The target was a peptidase inhibitor of family I36 from Pseudonocardiaceae.

Target sequence: MAAVLTAVVPLVSSPAAAAQPDCGERDFCLFAGPRQTGPILFQQTVTVHEDYVELVNVEDVQPPIDPRSARLPGLPEGLACVAVLYTEPHYGGDTQEIPYGYPLDVEALSELTGEQVGTIDADCG

Starting minibinder sequence: GIPLTPPKPGEEDSEAGKAFWRALVENISAKILKALEETDSREDHEDAAELARYVEESGLSPKDKYRELHRFLKQLEARLAQ

Here is the predicted structure of the unmutated complex.
């Protein structure tokens, strides 16, 4: 599915938000619908470097989003990491913890509680 | 080390799920202790001790223990950054 950065998109079926339906294999995505359906409300590529992995950390999600499902990419062997979704910015409110996939070719899929997300943090074991 | 397998949703209390979350609990606990070295605040040290007792005595699952500890660490880090 394509990404179109602009409202020029209204020409047909490509909405102005995230491009349809392209949560790539290395992308952390939060979806508006359940079971990884509907528009992507948040998307960030997880970059694997030789010596470390750049995980998703956003202290203030603006505007706040209300996703119903998530897809997180897999990580290299030896890493046990989780995403921590806070309902408020700046690590406030309630949390939901979602493991990243493991090993690299296995992704994590999660249904979410339907609360807002204001902070996305990551931590590893 | 031995790779840990992330639990599927609903399987957090399996033996593999508990092992995964215990590894995270162990690491976050170490981070809290290290962060406490950066403060002489009596309140922060007392709060950490109280949290440790609560988590140890509560019967919480390893995942729920992680949740409590992670929240505390982020709050402590925010105070230290001021």
């Amino acid at each position: 599915m394509a990404a179109v950065l602009t409202a020029v998109v209204p020409l047909v079926s490509s909405p102005a938000a995230a491009a349809q339906p392209d949560c790539g294999e290395r992308d952390f995505c939060l979806f508006a619908g359940p079971r990884q359906t509907g528009p992507i409300l948040f998307q960030q590529t997880v970059t694997v470097h030789e010596d470390y992995v750049e995980l998703v950390n956003v202290e203030d999600v603006q505007p706040p989003i209300d996703p119903r499902s998530a897809r997180l990419p897999g990580l290299p062997e030896g890493l046990a990491c989780v995403a921590v979704l806070y309902t408020e910015p700046h690590y406030g409110g309630d949390t939901q913890e979602i493991p990243y996939g493991y090993p690299l070719d296995v992704e994590a899929l999660s249904e979410l509680t339907g609360e807002q997300v204001g902070t996305i943090d990551a931590d590893c074991g | 080390g031995i790779p840990l397998t992330p639990p599927k949703p609903g399987e957090e209390d399996s033996e593999a799920g508990k092992a995964f979350w215990r590894a995270l609990v162990e690491n976050i606990s170490a981070k809290i202790l290290k962060a406490l070295e950066e403060t002489d605040s009596r309140e922060d040290h007392e709060d950490a001790a109280e949290l440790a007792r609560y988590v140890e005595e509560s019967g919480l699952s390893p995942k729920d223990k992680y949740r409590e500890l992670h929240r505390f660490l982020k709050q402590l880090e925010a105070r230290l950054a001021q």

All structures and binding outcomes here were predicted by computer, not measured.

## Round 1

Four binder residues changed: Leu24 to His, Lys63 to Arg, Arg67 to Lys and Arg71 to Thr. On the target, Leu24 had rested against Val82, Cys124 and Gly125, and Arg67 had bonded to Thr95 and Glu97; the other two only grazed it.

The variant was predicted to far outperform the starting design and became the baseline. His24 hydrogen-bonded to the target's Ala80 backbone, Thr71 met Tyr86, and Arg63 and Lys67 both formed salt bridges with Glu111. Fuller pairing with this acidic surface probably helped.

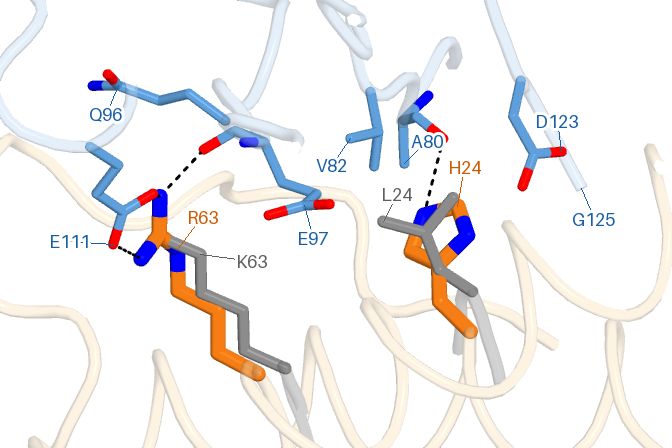
Leu24 to His and Lys63 to Arg near Ala80, Val82, Glu97 and Glu111, with old side chains gray, new ones orange and target residues blue. In every panel, a dashed line is a polar contact in that particular model; the description keeps to bonds found in a majority of the models.

## Round 2

Two swaps were reversed: His24 to Leu and Arg63 to Lys. The outgoing residues had bonded to the target backbone at Ala80 and Glu97, respectively.

The reversal left the predicted association about the same, and the baseline stood. Leu24 recovered its packing, and Lys63 still reached target Glu111. The earlier gain therefore seemed to come from binder Lys67, Thr71 or both.

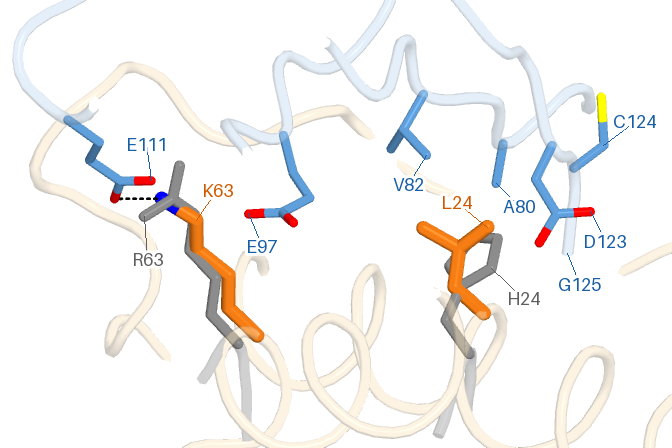
His24 to Leu and Arg63 to Lys near target Val82, Glu97 and Glu111.

## Round 3

The swaps were Phe20 to Met and Lys74 to Leu. Phe20 had covered target Ala80, Val82 and Pro99, while Lys74 had touched Tyr91 and paired with Asp121.

Modelled binding was far weaker than the baseline's, and no reliable pose emerged. Losing a ring on a nonpolar patch, a salt bridge or both could have been responsible.

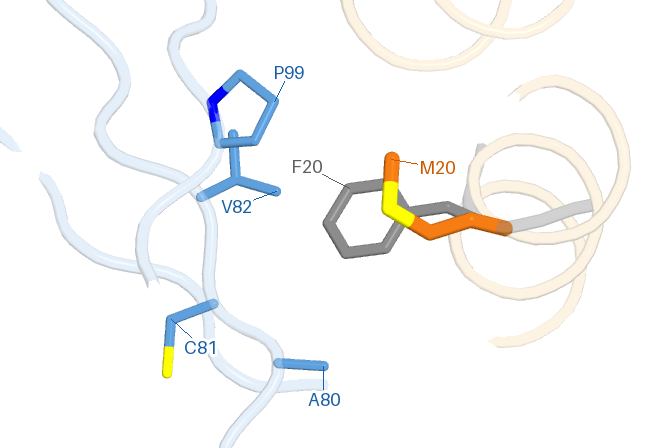
Phe20 to Met, overlaid on the earlier pose, near target Ala80, Val82 and Pro99.

## Round 4

Lys67 to Arg came with Gln75 to Met. Lys67 had engaged target Thr95, Glu97 and Glu111, and Gln75 had hydrogen-bonded to the Tyr91 backbone.

Predicted affinity fell far below the baseline's. Of those partners, Arg67 kept only Glu97, and Met75 had none. Arginine preserved the charge but apparently fitted less well, though the missing glutamine bond may also have mattered.

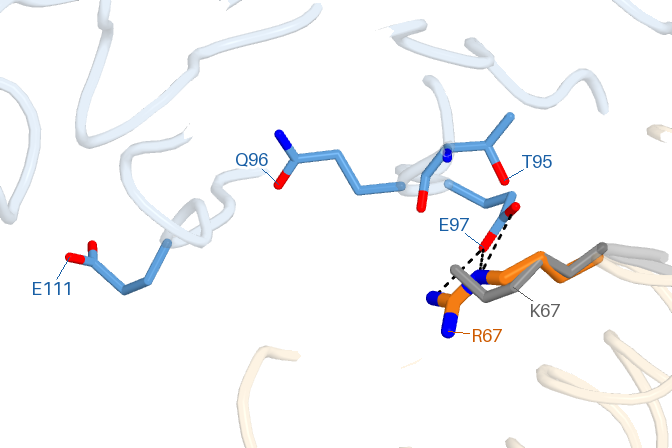
Lys67 to Arg near target Thr95, Glu97 and Glu111.

## Round 5

This round combined Lys18 to Arg with Trp21 to Tyr. Lys18 had no lasting contact, whereas Trp21 had lain against target Val82, Glu97 and Pro99.

Predicted recognition of the target improved, and both swaps entered the baseline. Arg18 stayed unengaged, so the likelier cause was the hydrogen bond from Tyr21 to target Glu97, a natural match of hydroxyl and carboxylate.

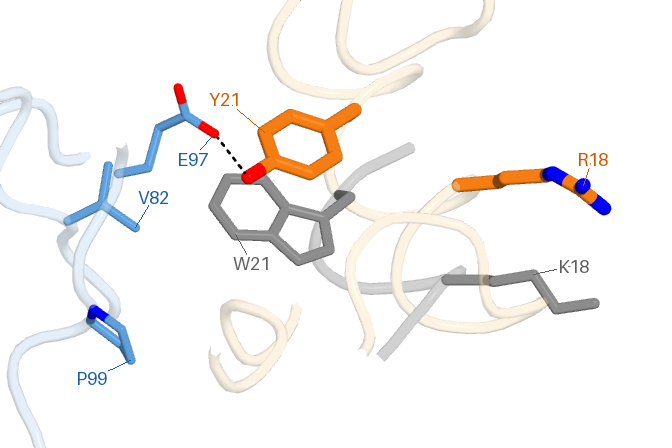
Trp21 to Tyr and Lys18 to Arg, with target Val82, Glu97 and Pro99.

## Round 6

The swaps were Pro3 to Tyr, Pro7 to Arg, Lys8 to Arg and Lys67 to Leu. Both prolines had brushed the target, Lys8 had touched its Tyr102, and Lys67 now bonded to its Asp94 and Thr95.

This binder was predicted to fall far short of the baseline. It docked differently, with Arg7 near the target's like-charged Arg71 and Leu67 unengaged. Leucine's inability to replace lysine's polar bonds may have contributed.

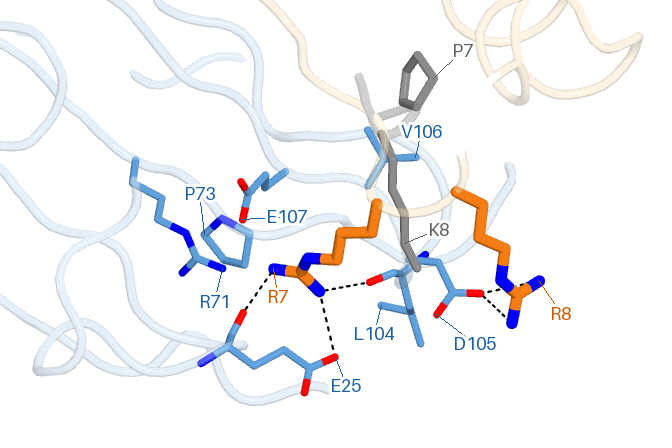
Pro7 to Arg and Lys8 to Arg near target Arg71, Asp105 and Val106, with the old binder overlaid on the new pose.

## Round 7

Pro9 to Ile accompanied Tyr66 to Asn. Pro9 had skimmed target Pro99, while Tyr66 had pressed against Val84 and Glu97 and hydrogen-bonded to Asp123.

The pair greatly weakened the modelled association. The binder shifted, Ile9 met target Arg35, and Asn66 made little contact. Asparagine was probably too short to stand in for tyrosine.

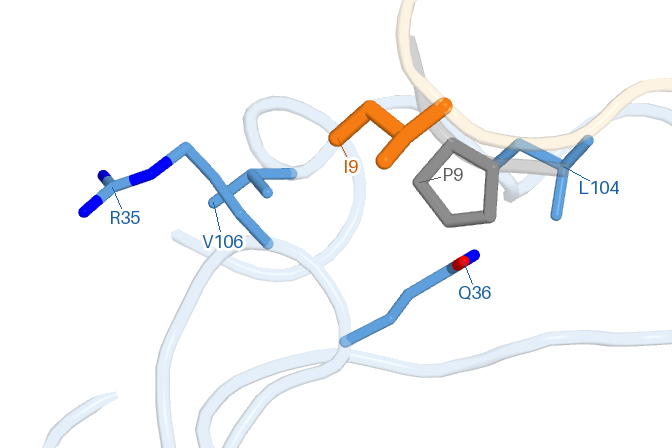
Pro9 to Ile near target Arg35 and Leu104, with the old binder overlaid on the new pose.

## Round 8

Next came Pro3 to Glu and Lys31 to Asp. Pro3 had lightly touched target Gly78 and Ala80, and Lys31 had bonded to the Gly125 backbone.

Computed binding was much weaker than the baseline's, with no dependable placement. The acidic target surface plausibly repelled the added negative charges.

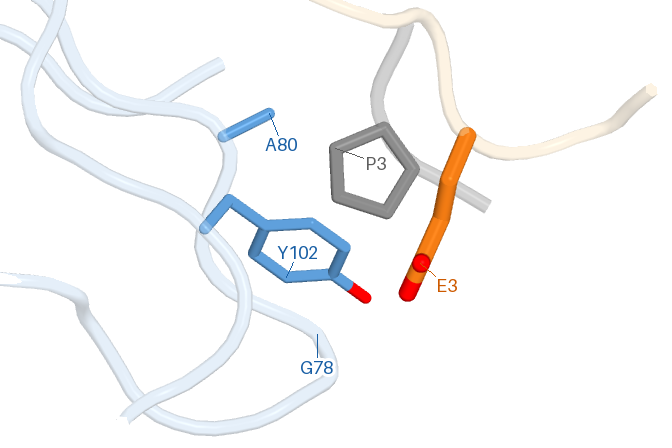
Pro3 to Glu near target Gly78, Ala80 and Tyr102.

## Round 9

Lys8 to Leu and Phe20 to His replaced residues that had contacted target Tyr102 and Val82, respectively.

Expected affinity was far lower, and the pose was uncertain. As in round 3, the binder may have needed phenylalanine's nonpolar ring, although neither round changed it alone.

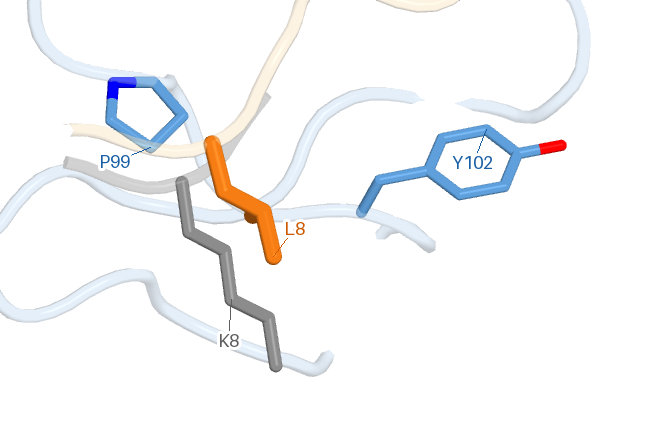
Lys8 to Leu near target Pro99 and Tyr102.

## Round 10

The swaps were His70 to Arg and Gln75 to Ile. His70 had nestled against target Val84 and Asp123 and hydrogen-bonded to Tyr86 and Asp121; Gln75 had held the Tyr91 backbone.

Predicted recognition was far poorer. Arg70 gained salt bridges to both aspartates, but Ile75 lost its partner and binder Thr71 stopped packing against target Tyr86. The new charge pairs apparently could not offset the disturbed fit.

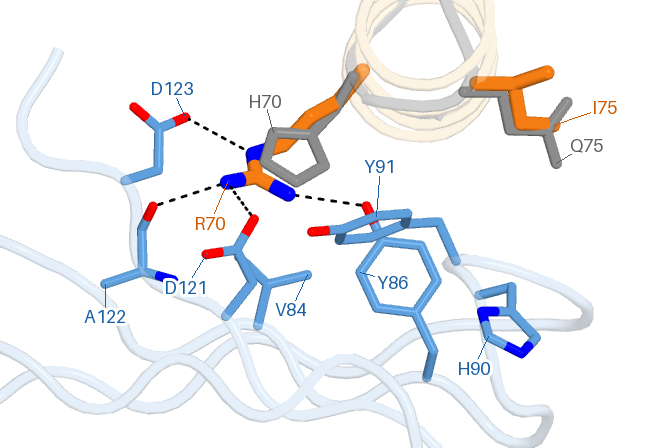
His70 to Arg and Gln75 to Ile near target Tyr86, Tyr91, Asp121 and Asp123.

## Round 11

His24 to Asn was paired with Lys67 to Arg. His24 had grazed the target's last three residues, and Lys67 had bonded to its Asp94 and Thr95.

The variant was predicted to perform far below the baseline. Arg67 kept both partners, but binder Arg63 lost its bridge to target Glu111. These modest changes hardly explained so large a drop, though round 4 had also cast suspicion on Arg67.

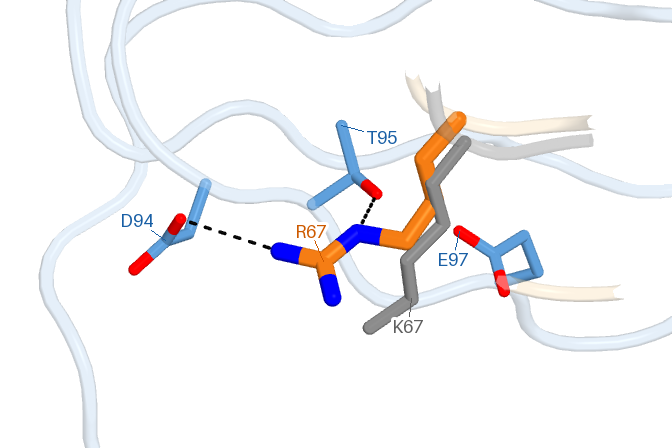
Lys67 to Arg near target Asp94, Thr95 and Glu97.

## Round 12

The swaps were Gln75 to Tyr and Ala78 to Val. Gln75 had bonded to the target's Tyr91 backbone, and Ala78 had brushed Glu59 and Tyr91.

Together they sharply weakened the predicted association. Neither new residue held a contact, and the binder shifted, loosening its His70 from target Asp121 and Asp123. Extra bulk or the lost hydrogen bond may have unseated the helix.

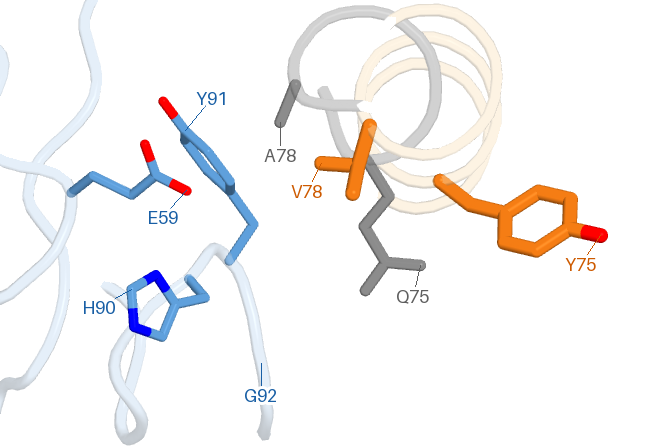
Gln75 to Tyr and Ala78 to Val near target Glu59 and Tyr91.

## Round 13

Four swaps coincided: Pro3 to Gln, Pro6 to Asp, His24 to Asn and His70 to Leu. Pro6 had covered target Ala80, Val82 and Pro99, His70 had bonded to Tyr86 and Asp121, and the others made glancing contacts.

Modelled binding was far weaker. The binder adopted another pose, with Asn24 on target Tyr52 and Leu70 on Glu54. Putting a charge on a nonpolar patch and removing histidine's hydrogen bonds probably disfavored the original site.

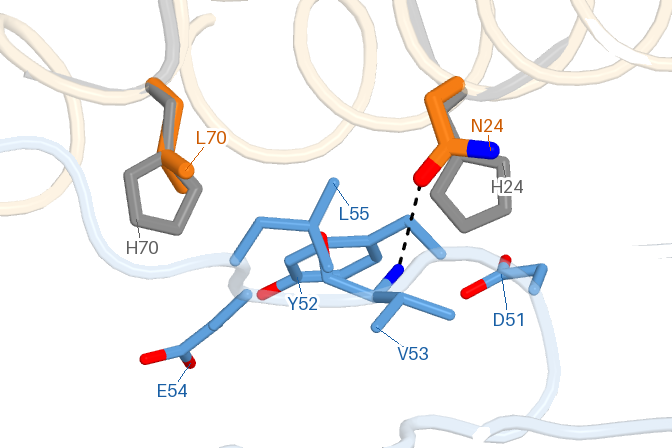
His70 to Leu and His24 to Asn near target Tyr52, Val53 and Glu54, with the old binder overlaid on the new pose.

## Round 14

Ala16 to Glu and Ala23 to Trp changed two residues of the binder's first helix that had no lasting target contact.

Predicted affinity rose, and this variant became the baseline. Glu16 remained unengaged, while Trp23 reached target Ala80 and Gly125, and binder Phe20 regained Ala80. The large ring probably helped by extending the nonpolar interface.

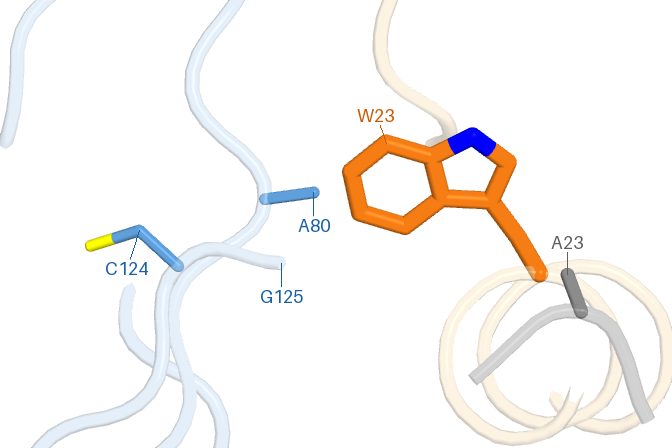
Ala23 to Trp near target Ala80, Cys124 and Gly125.

## Round 15

The swaps were Lys8 to Ala and Arg63 to Lys. Lys8 now lacked a stable partner, whereas Arg63 had bridged target Glu97 and Glu111.

Computed recognition was poorer than the baseline's. Ala8 stayed unengaged, and Lys63 touched Glu97 but bridged only Glu111. Arginine's broader charged group may have mattered here, although lysine had been tolerated alongside Leu24 in round 2.

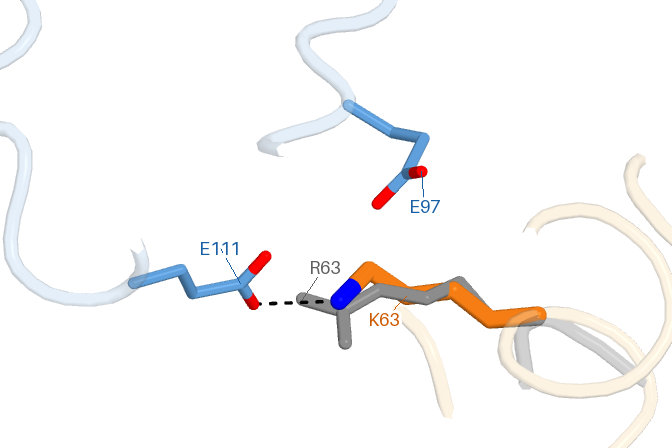
Arg63 to Lys near target Glu97 and Glu111.

## Round 16

This round introduced Phe20 to Tyr, Ile28 to Val, Gln75 to Ala and Ala78 to Thr. Phe20 had covered target Ala80, Val82 and Pro99, Gln75 had bonded to Tyr91, and the others were peripheral.

The binder was predicted to trail the baseline badly. In a shifted pose, Tyr20 merely grazed Ala80 and the other three held no contact. The nonpolar patch may have resisted burying a hydroxyl, though the cause was not isolated.

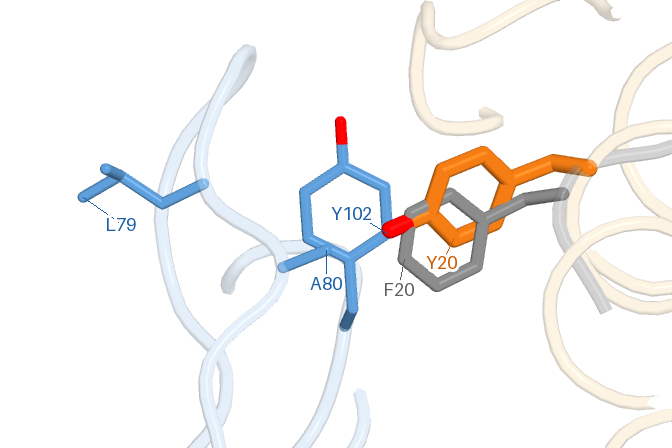
Phe20 to Tyr near target Ala80 and Tyr102, with the old binder overlaid on the new pose.

## Round 17

Pro9 to Ala and Asn27 to Pro replaced residues that had rested on target Leu104 and Gly125, respectively.

The swaps greatly weakened the computed association and left no trustworthy pose. Proline lacks the backbone hydrogen that helices rely on, so it may have distorted the binder's first helix.

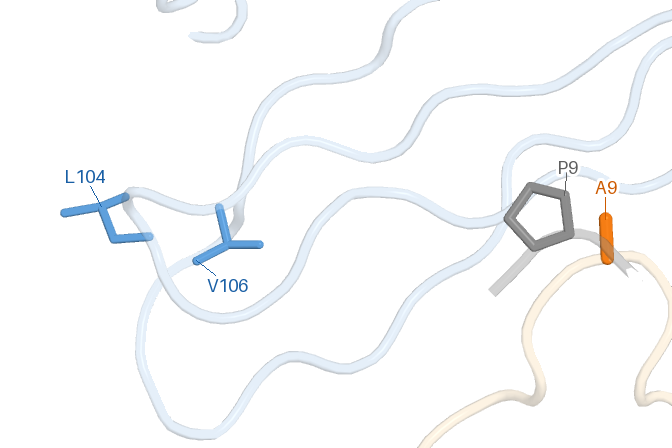
Pro9 to Ala near target Leu104 and Val106.

## Round 18

The swaps were Pro6 to Ala, Lys8 to Ala, Tyr21 to Arg and Thr71 to Arg. On the target, Pro6 had touched Tyr100, Tyr21 had skimmed Val82, Glu97 and Pro99, and Thr71 had engaged Tyr86; Lys8 was free.

Predicted binding was far weaker, with no credible pose. Arginine may have fitted poorly where the compact Thr71 had sat, but any of the swaps could have contributed.

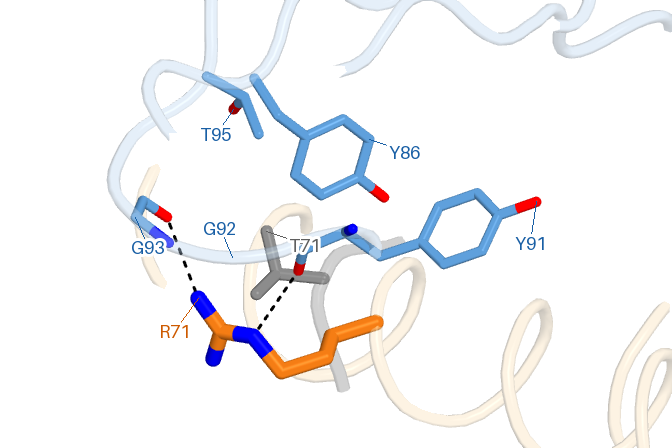
Thr71 to Arg near target Tyr86, Tyr91 and Thr95.

## The resulting design

The best design came from round 14 and was predicted to bind far better than the start. It carried Ala16 to Glu, Lys18 to Arg, Trp21 to Tyr, Ala23 to Trp, Leu24 to His, Lys63 to Arg, Arg67 to Lys and Arg71 to Thr.

Final sequence: GIPLTPPKPGEEDSEEGRAFYRWHVENISAKILKALEETDSREDHEDAAELARYVEESGLSPRDKYKELHTFLKQLEARLAQ

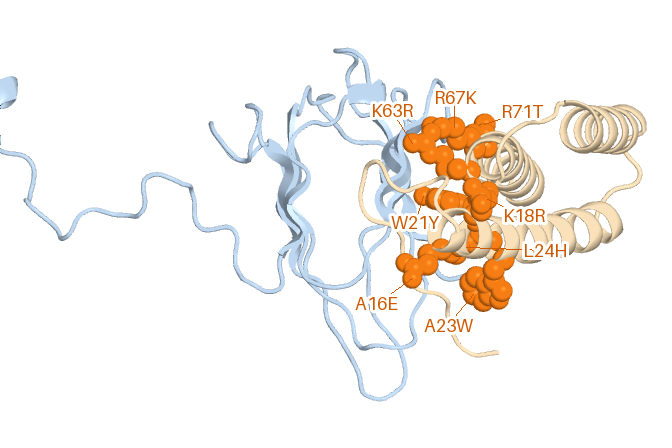
The final complex, with the target pale blue, the binder pale orange and side chains changed from the start as orange spheres.

Although swaps were never tested singly, the predictions favored two kinds of contact. On the binder's first helix, Phe20 and Trp23 supplied nonpolar rings for the target patch around Ala80, with tyrosine at 21 and either histidine or leucine at 24. Loop prolines 6, 7 and 9 added packing nearby. On the third helix, Arg63, Lys67 and Lys74 supplied positive charge for target Glu97, Glu111 and Asp121. Binder Tyr66, His70 and a small Thr71 combined packing with hydrogen bonds around target Val84 and Tyr86, and Gln75 held the target's Tyr91 backbone.

The predictions disfavored variants that replaced binder Phe20, Tyr66, Lys67, His70 or Gln75, even with similar residues, as well as those that added acids at the interface or put proline within the first helix.